Student: The target is a sporulation protein from Brevibacillus.

Target sequence: MTERDGQAAEGEQELLRLYILFGLLFRAAMADWGRVRQVPLKLSYHWFFEELSRWAERQHHRLRRHLRQRGCVLLSARRERGVYVVQYRQRGYVREAVYSIEVLRAECQELARLWIMRQQAPRQDPGAMVPERHARRIGREEGEKAT

Starting minibinder sequence: GLTRDQTREIIAASLEVFQRWYGIVPTEVARTIGNKIYYEAYFFPKKPADNFTLPYVVEVEGDRIIVILKEPRPELERELEEAILEALRAR

Co-folded model of the target and the binder:
Amino acid sequence: MTERDGQAAEGEQELLRLYILFGLLFRAAMADWGRVRQVPLKLSYHWFFEELSRWAERQHHRLRRHLRQRGCVLLSARRERGVYVVQYRQRGYVREAVYSIEVLRAECQELARLWIMRQQAPRQDPGAMVPERHARRIGREEGEKAT
Amino acid sequence: GLTRDQTREIIAASLEVFQRWYGIVPTEVARTIGNKIYYEAYFFPKKPADNFTLPYVVEVEGDRIIVILKEPRPELERELEEAILEALRAR
Repeated sequence: MTERDGQAAEGEQELLRLYILFGLLFRAAMADWGRVRQVPLKLSYHWFFEELSRWAERQHHRLRRHLRQRGCVLLSARRERGVYVVQYRQRGYVREAVYSIEVLRAECQELARLWIMRQQAPRQDPGAMVPERHARRIGREEGEKAT
Repeated sequence: GLTRDQTREIIAASLEVFQRWYGIVPTEVARTIGNKIYYEAYFFPKKPADNFTLPYVVEVEGDRIIVILKEPRPELERELEEAILEALRAR
């Protein structure tokens, strides 16, 4: 295998891994929403699950397009004895990638956590902790002093 | 040659060994080229600059398992051989 082939294969594996993760995250968000809806709660959480699942689905779809542009198409995915096995076609060749289910679960959790942080971070309103929220609408960028 | 089920068992056994040696669990791909199967373990640590791949082959000769890493590491190769042999015999 040439160096160029090794680098291309590594890049494809990163894209495929992310594609798998966002697909799993989308399904997990939808499933958890179905469970939460069965419990009588005083507050509504539909916004969280709806927005998280929409974000995950958009990333999943975007990554699918990138993979297709590189000649990669997912054929099947299944769970086997602690691993997740994905068959895919890459430019005419059928291949399999194998993932640890526990690692995939942990990474999905991290993606959700990062998404939450992004919902909070870009505001020019550092003063969530600055009492002067009303002293100021003219928020600023995210400096350390904003936290 | 090796069946798809055997290839998956080989990969599953190797994940545990790699986790012990490197502290992280790789993603693995098996590719058939001609009559040989080539394995690649892709490691994605926290910093992307630290990503690496371990190419290897597994040969089955009767009741012997021979693991050959592209960069030889005899102790790792022996541990992989033992884990794979145990996994294939348990089936």

All structures and effects on binding here are a model's predictions, with nothing measured in an assay.

What does changing the binder's R to V at position 4 do?

Tutor: It is predicted to weaken binding. R4, in the first helix, forms a salt bridge with target E96. Valine has no charge to sustain that pairing, which may be why the variant has no reliable placement on the target. R4 stays.

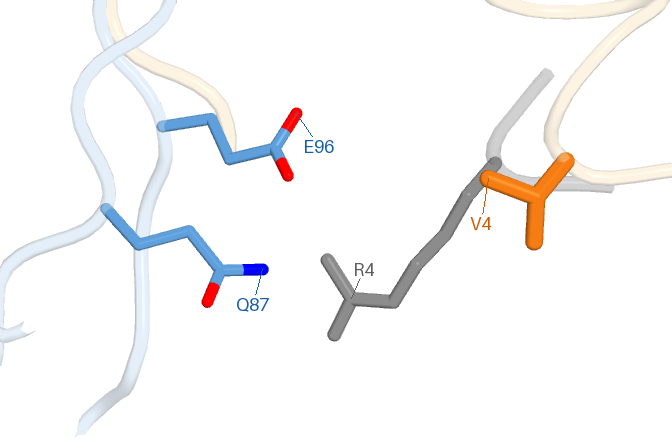
R to V at position 4 near target Q87 and E96, with the old side chain gray, the new one orange and target residues blue. Dashes in these pictures mark polar contacts in a single prediction; a bond that most other predictions lack is treated as absent in the text.

Student: What about Y to T at position 42?

Tutor: The predicted effect is negative. Y42, on the binder's second strand, rests against target E10 and Q13. Threonine is probably too short to cover that helical surface, and the bound arrangement becomes uncertain.

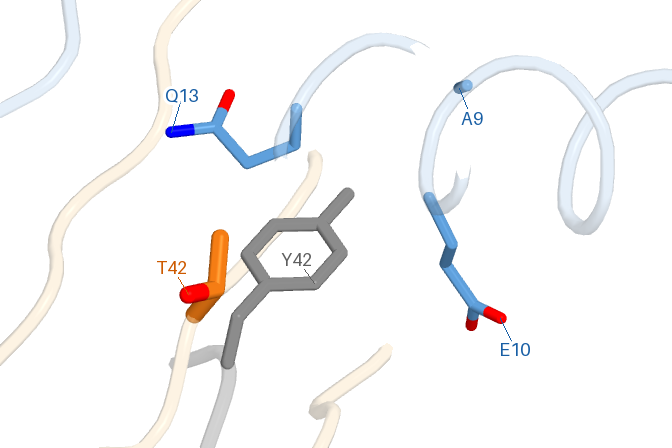
Y to T at position 42, with target A9, E10 and Q13.

Student: And Y to S at position 42?

Tutor: That is also expected to reduce affinity. The model cannot settle on a complex. Serine keeps a hydroxyl, but without the ring it presumably cannot replace the packing against target E10 and Q13.

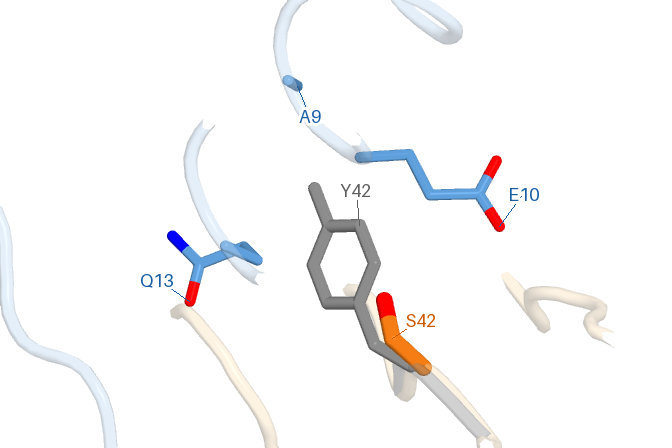
Y to S at position 42, with target A9, E10 and Q13.

Student: How about F to R at position 44 together with N to K at position 51?

Tutor: The pair is predicted to impair binding. Both are binder loop positions: F44 lies against target Q13, E14 and R17, and N51 hydrogen-bonds to E14. The variant has no dependable placement, and either change could be responsible. Neither is kept.

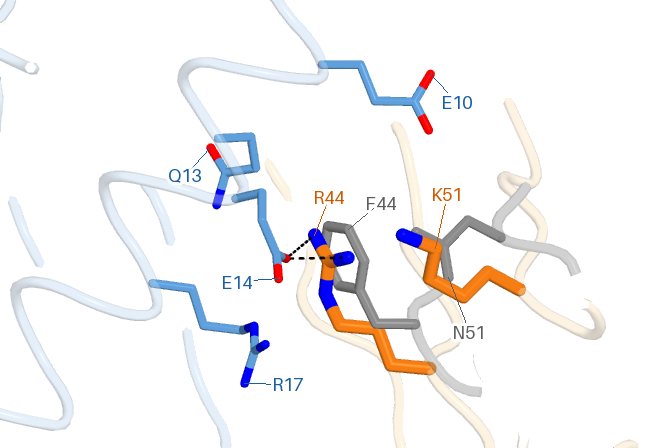
F to R at position 44 and N to K at position 51, with target E10, Q13, E14 and R17.

Student: What happens with Y to R at position 42?

Tutor: Affinity is expected to fall. Arginine might seem a match for target E10, yet no convincing complex emerges. A flexible, charged chain is probably a poor substitute for a flat ring lying over E10 and Q13. The starting sequence remains the working design.

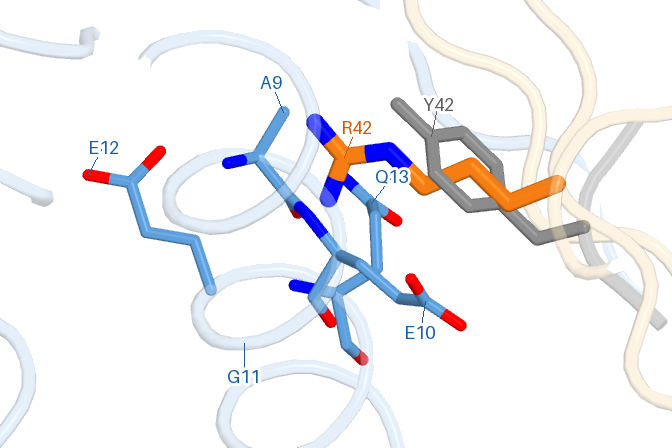
Y to R at position 42, with target A9 through Q13.

Student: And E to L at position 28?

Tutor: This is predicted to strengthen binding, and the variant becomes the working design. Position 28, on the first strand, makes a backbone-to-backbone hydrogen bond with target V98 both before and after. Leucine may suit that nonpolar neighbor better than a charged glutamate does. Elsewhere, binder Y42 gains contact with target A9, while binder R8 loses its salt bridge to target E96.

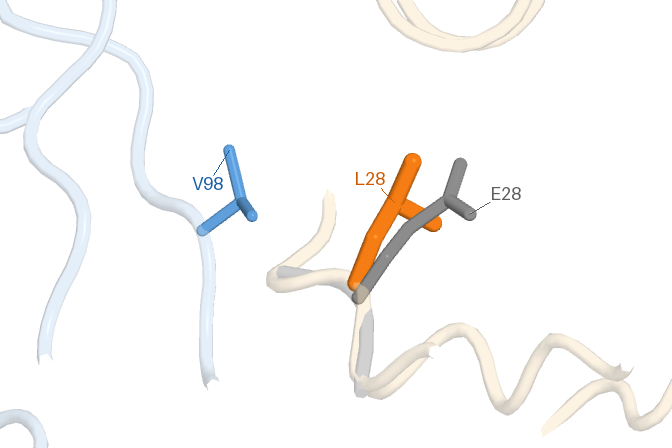
E to L at position 28, with target V98.

Student: What about F to R at position 44 with F to Y at position 52?

Tutor: The predicted effect is strongly negative, so both are dropped. The ring covering target Q13, E14 and R17 is gone, and the binder's placement is unresolved. F52, on the third strand, only grazes target E10. That makes position 44 the likelier cause, though this variant cannot separate the two.

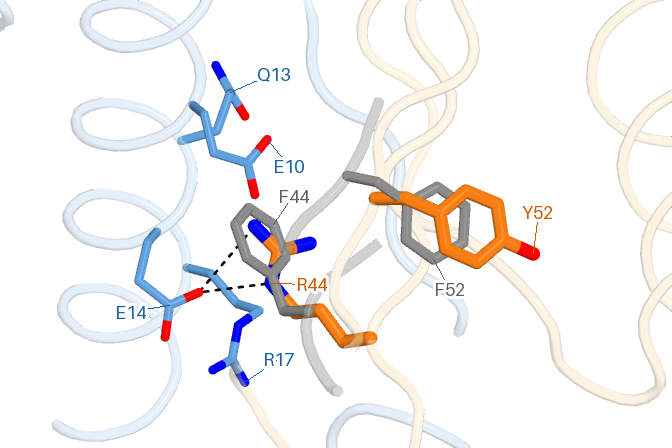
F to R at position 44 and F to Y at position 52, with target E10, Q13, E14 and R17.

Student: And F to Y at position 44?

Tutor: It is predicted to weaken binding. Tyrosine still meets target E14 and R17 but loses Q13. Binder N51 also loses its hydrogen bond to target E14, and binder Y42 its contact with target A9. The added hydroxyl may nudge the loop out of position.

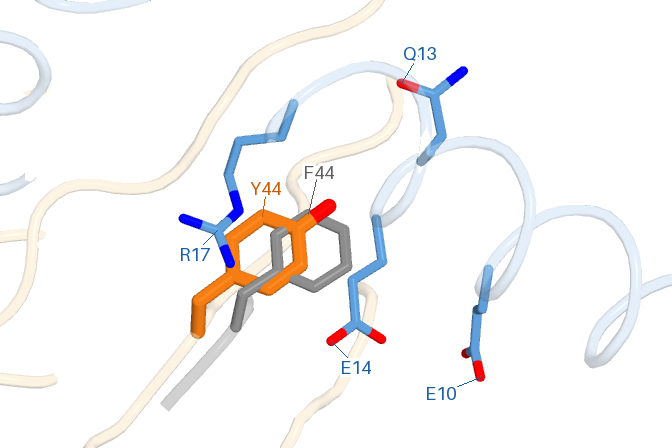
F to Y at position 44, with target E10, Q13, E14 and R17.

Student: What does L to W at position 28 do?

Tutor: It is expected to reduce affinity. With leucine the backbone pairs with target V98, whereas with tryptophan the model finds no trustworthy arrangement. The bulky ring may hinder that pairing, so hydrophobicity alone seems insufficient. L28 stays.

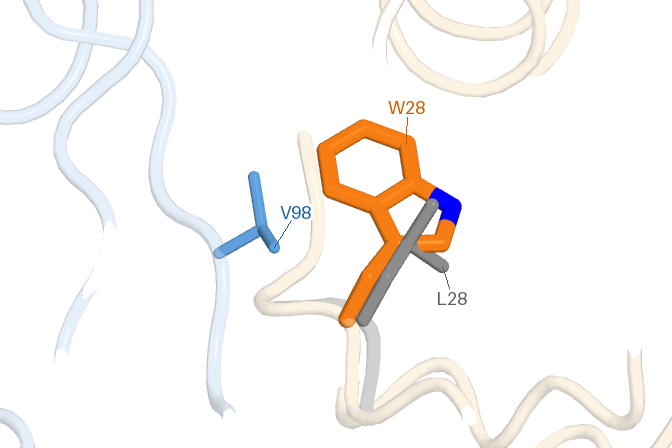
L to W at position 28, with target V98.

Student: How about A to E at position 30?

Tutor: That is predicted to impair binding severely. A30, also on the first strand, just brushes target E96. Glutamate would bring bulk and a like charge beside it, a plausible reason why the complex is no longer well defined.

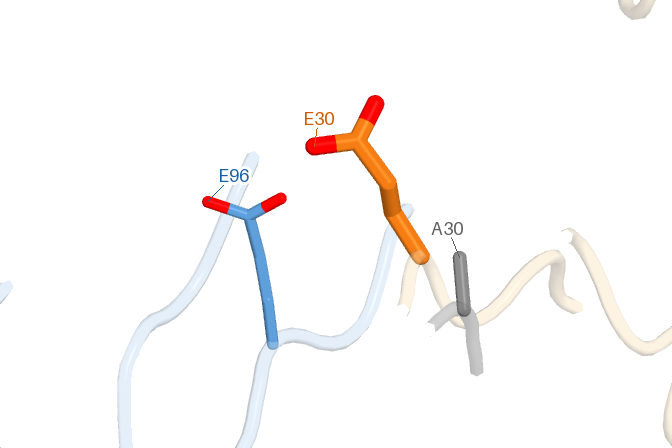
A to E at position 30, with target E96.

Student: And F to K at position 44?

Tutor: A large drop in affinity is expected. Phenylalanine spans target Q13, E14 and R17, but the lysine variant has no clear placement. Lysine could in principle pair with E14, yet it lacks a broad nonpolar face and may be repelled by R17.

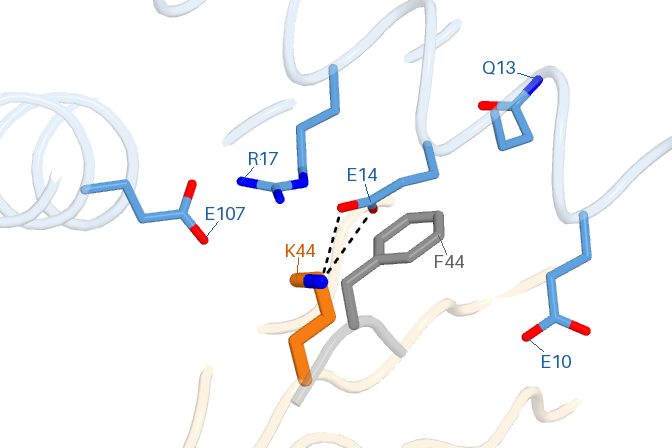
F to K at position 44, with target E10, Q13, E14, R17 and E107.

Student: What about P to R at position 48?

Tutor: Predicted binding is essentially unchanged. The loop proline hardly reaches target E14, while arginine lies against it and forms a salt bridge. Binder R8 also regains its bridge to target E96. However, binder N51 loses its hydrogen bond to E14, and binder Y42 leaves target A9. Gains and losses appear to cancel, and the working design keeps P48.

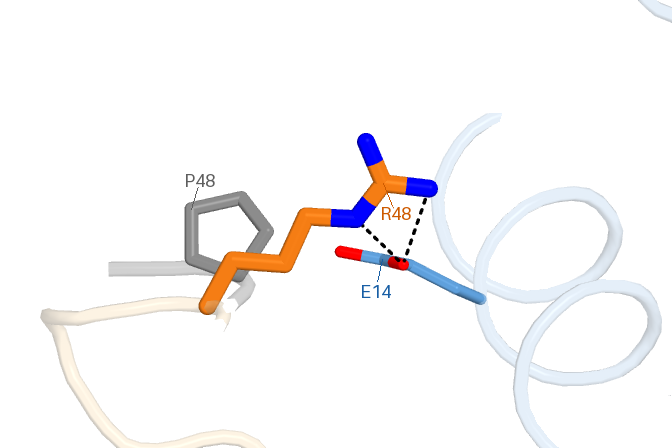
P to R at position 48, with target E14.

Student: What happens with R to I at position 8?

Tutor: It is expected to enhance affinity, and it joins L28 in the working design. R8, in the first helix, touches target E80 and forms a salt bridge with it, but also sits near the positive target R81. Isoleucine keeps the packing against E80 and adds target V83. Nonpolar contact and relief from repulsion seem to outweigh the lost bridge.

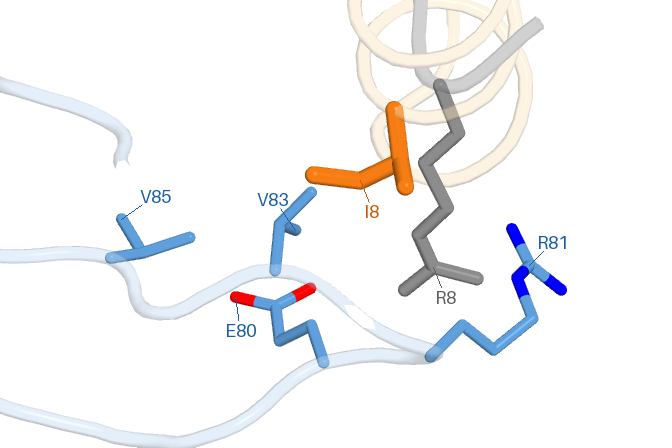
R to I at position 8, with target E80, R81, V83 and V85.

Student: And F to M at position 44?

Tutor: The predicted effect is negative. Methionine retains target Q13 and E14 but loses R17, and binder V29 shifts from target Q13 to R95. Although nonpolar, a flexible chain probably fits this surface less well than a rigid ring.

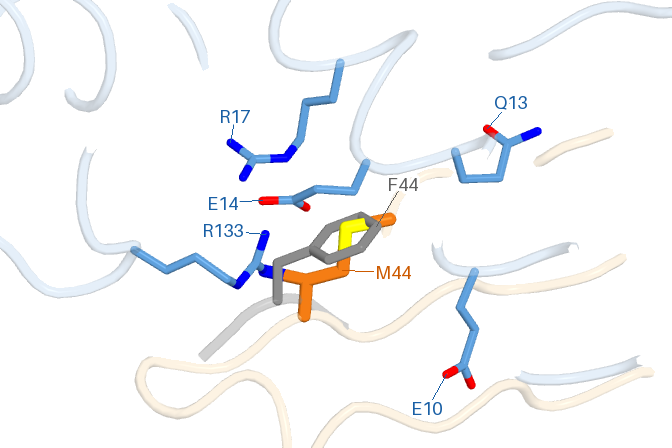
F to M at position 44, with target E10, Q13, E14, R17 and R133.

Student: How about Y to H at position 42?

Tutor: This is predicted to weaken binding. Tyrosine covers target A9, E10 and Q13, while histidine reaches only Q13, and binder V29 loses contact with target A97. The smaller ring apparently offers too little surface.

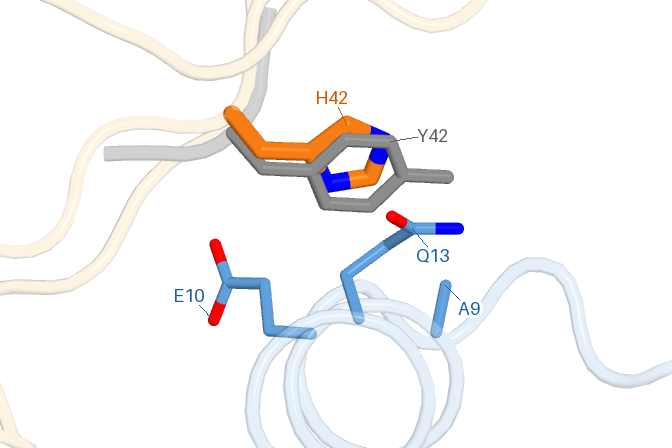
Y to H at position 42, with target A9, E10 and Q13.

Student: And Y to I at position 42?

Tutor: It too is predicted to impair binding. Target A9 and E10 again lose their partner, leaving Q13, and binder V29 parts from target A97. A branched nonpolar chain does not seem to match tyrosine's reach, so Y42 stays.

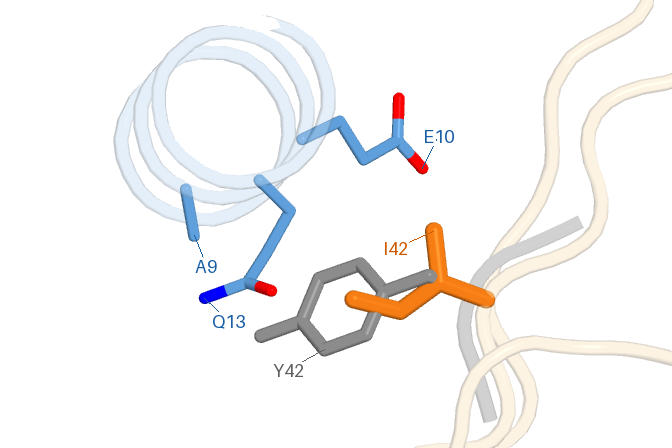
Y to I at position 42, with target A9, E10 and Q13.

Student: What about E to D at position 9 with I to H at position 11?

Tutor: Together they are predicted to improve binding greatly, and both are kept. These first-helix positions retain their partners: D9 forms a salt bridge with target R81 as E9 does, and H11 rests on target V98 as I11 does. The gains appear nearby. Binder D5 adds a backbone hydrogen bond with target R81, binder I8 now touches R81, and binder L15 meets target S100, although binder V29 loses target A97. The helix may be seating more closely, but neither change can take the credit alone.

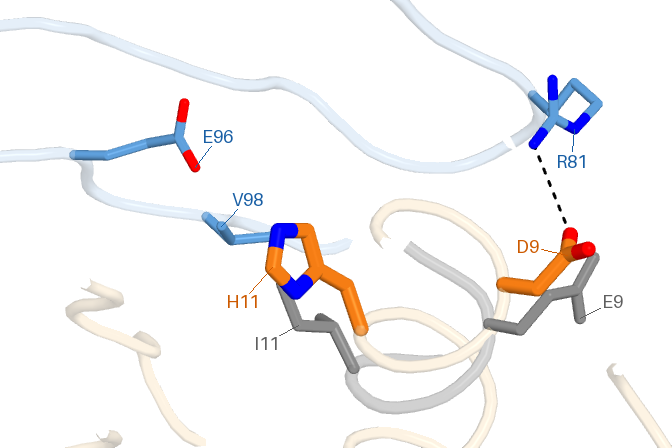
E to D at position 9 and I to H at position 11, with target R81, E96 and V98.

Student: Which design comes out best overall?

Tutor: The one carrying I8, D9, H11 and L28. It is predicted to bind far more strongly than the starting design, and its interface is modelled with confidence.

Its sequence is: GLTRDQTIDIHAASLEVFQRWYGIVPTLVARTIGNKIYYEAYFFPKKPADNFTLPYVVEVEGDRIIVILKEPRPELERELEEAILEALRAR

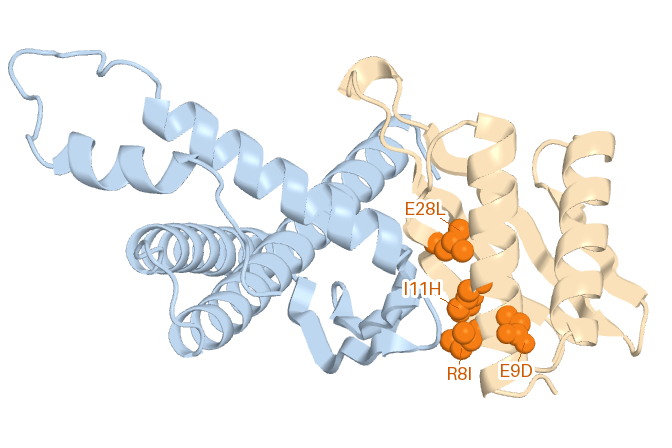
The whole final complex, with the target pale blue, the binder pale orange and side chains that differ from the start as orange spheres.

Student: So what does this target want from a binder?

Tutor: The predictions favor a binder strand that pairs with the target's, with the backbones of binder L28 and A30 bonding to target V98 and E96. Position 28 does best with a medium nonpolar side chain, ahead of glutamate or tryptophan, and position 30 with small, neutral alanine rather than glutamate. Binder V25, T27 and V29 add packing alongside.

On the binder's first helix, they favor R4 pairing with target E80 and E96, acidic D5 and D9 facing target R81, and nonpolar I8 against target V83. H11 lies over target V98, though its benefit is supported only in combination with D9.

Against the target's helix, they favor two specific rings: binder Y42 over target A9, E10 and Q13, and binder F44 over target Q13 and E14. Smaller or positively charged replacements fare worse at both positions, as does an extra hydroxyl at position 44. Although that helix is rich in glutamate, the predictions argue against trading this aromatic packing for a possible salt bridge.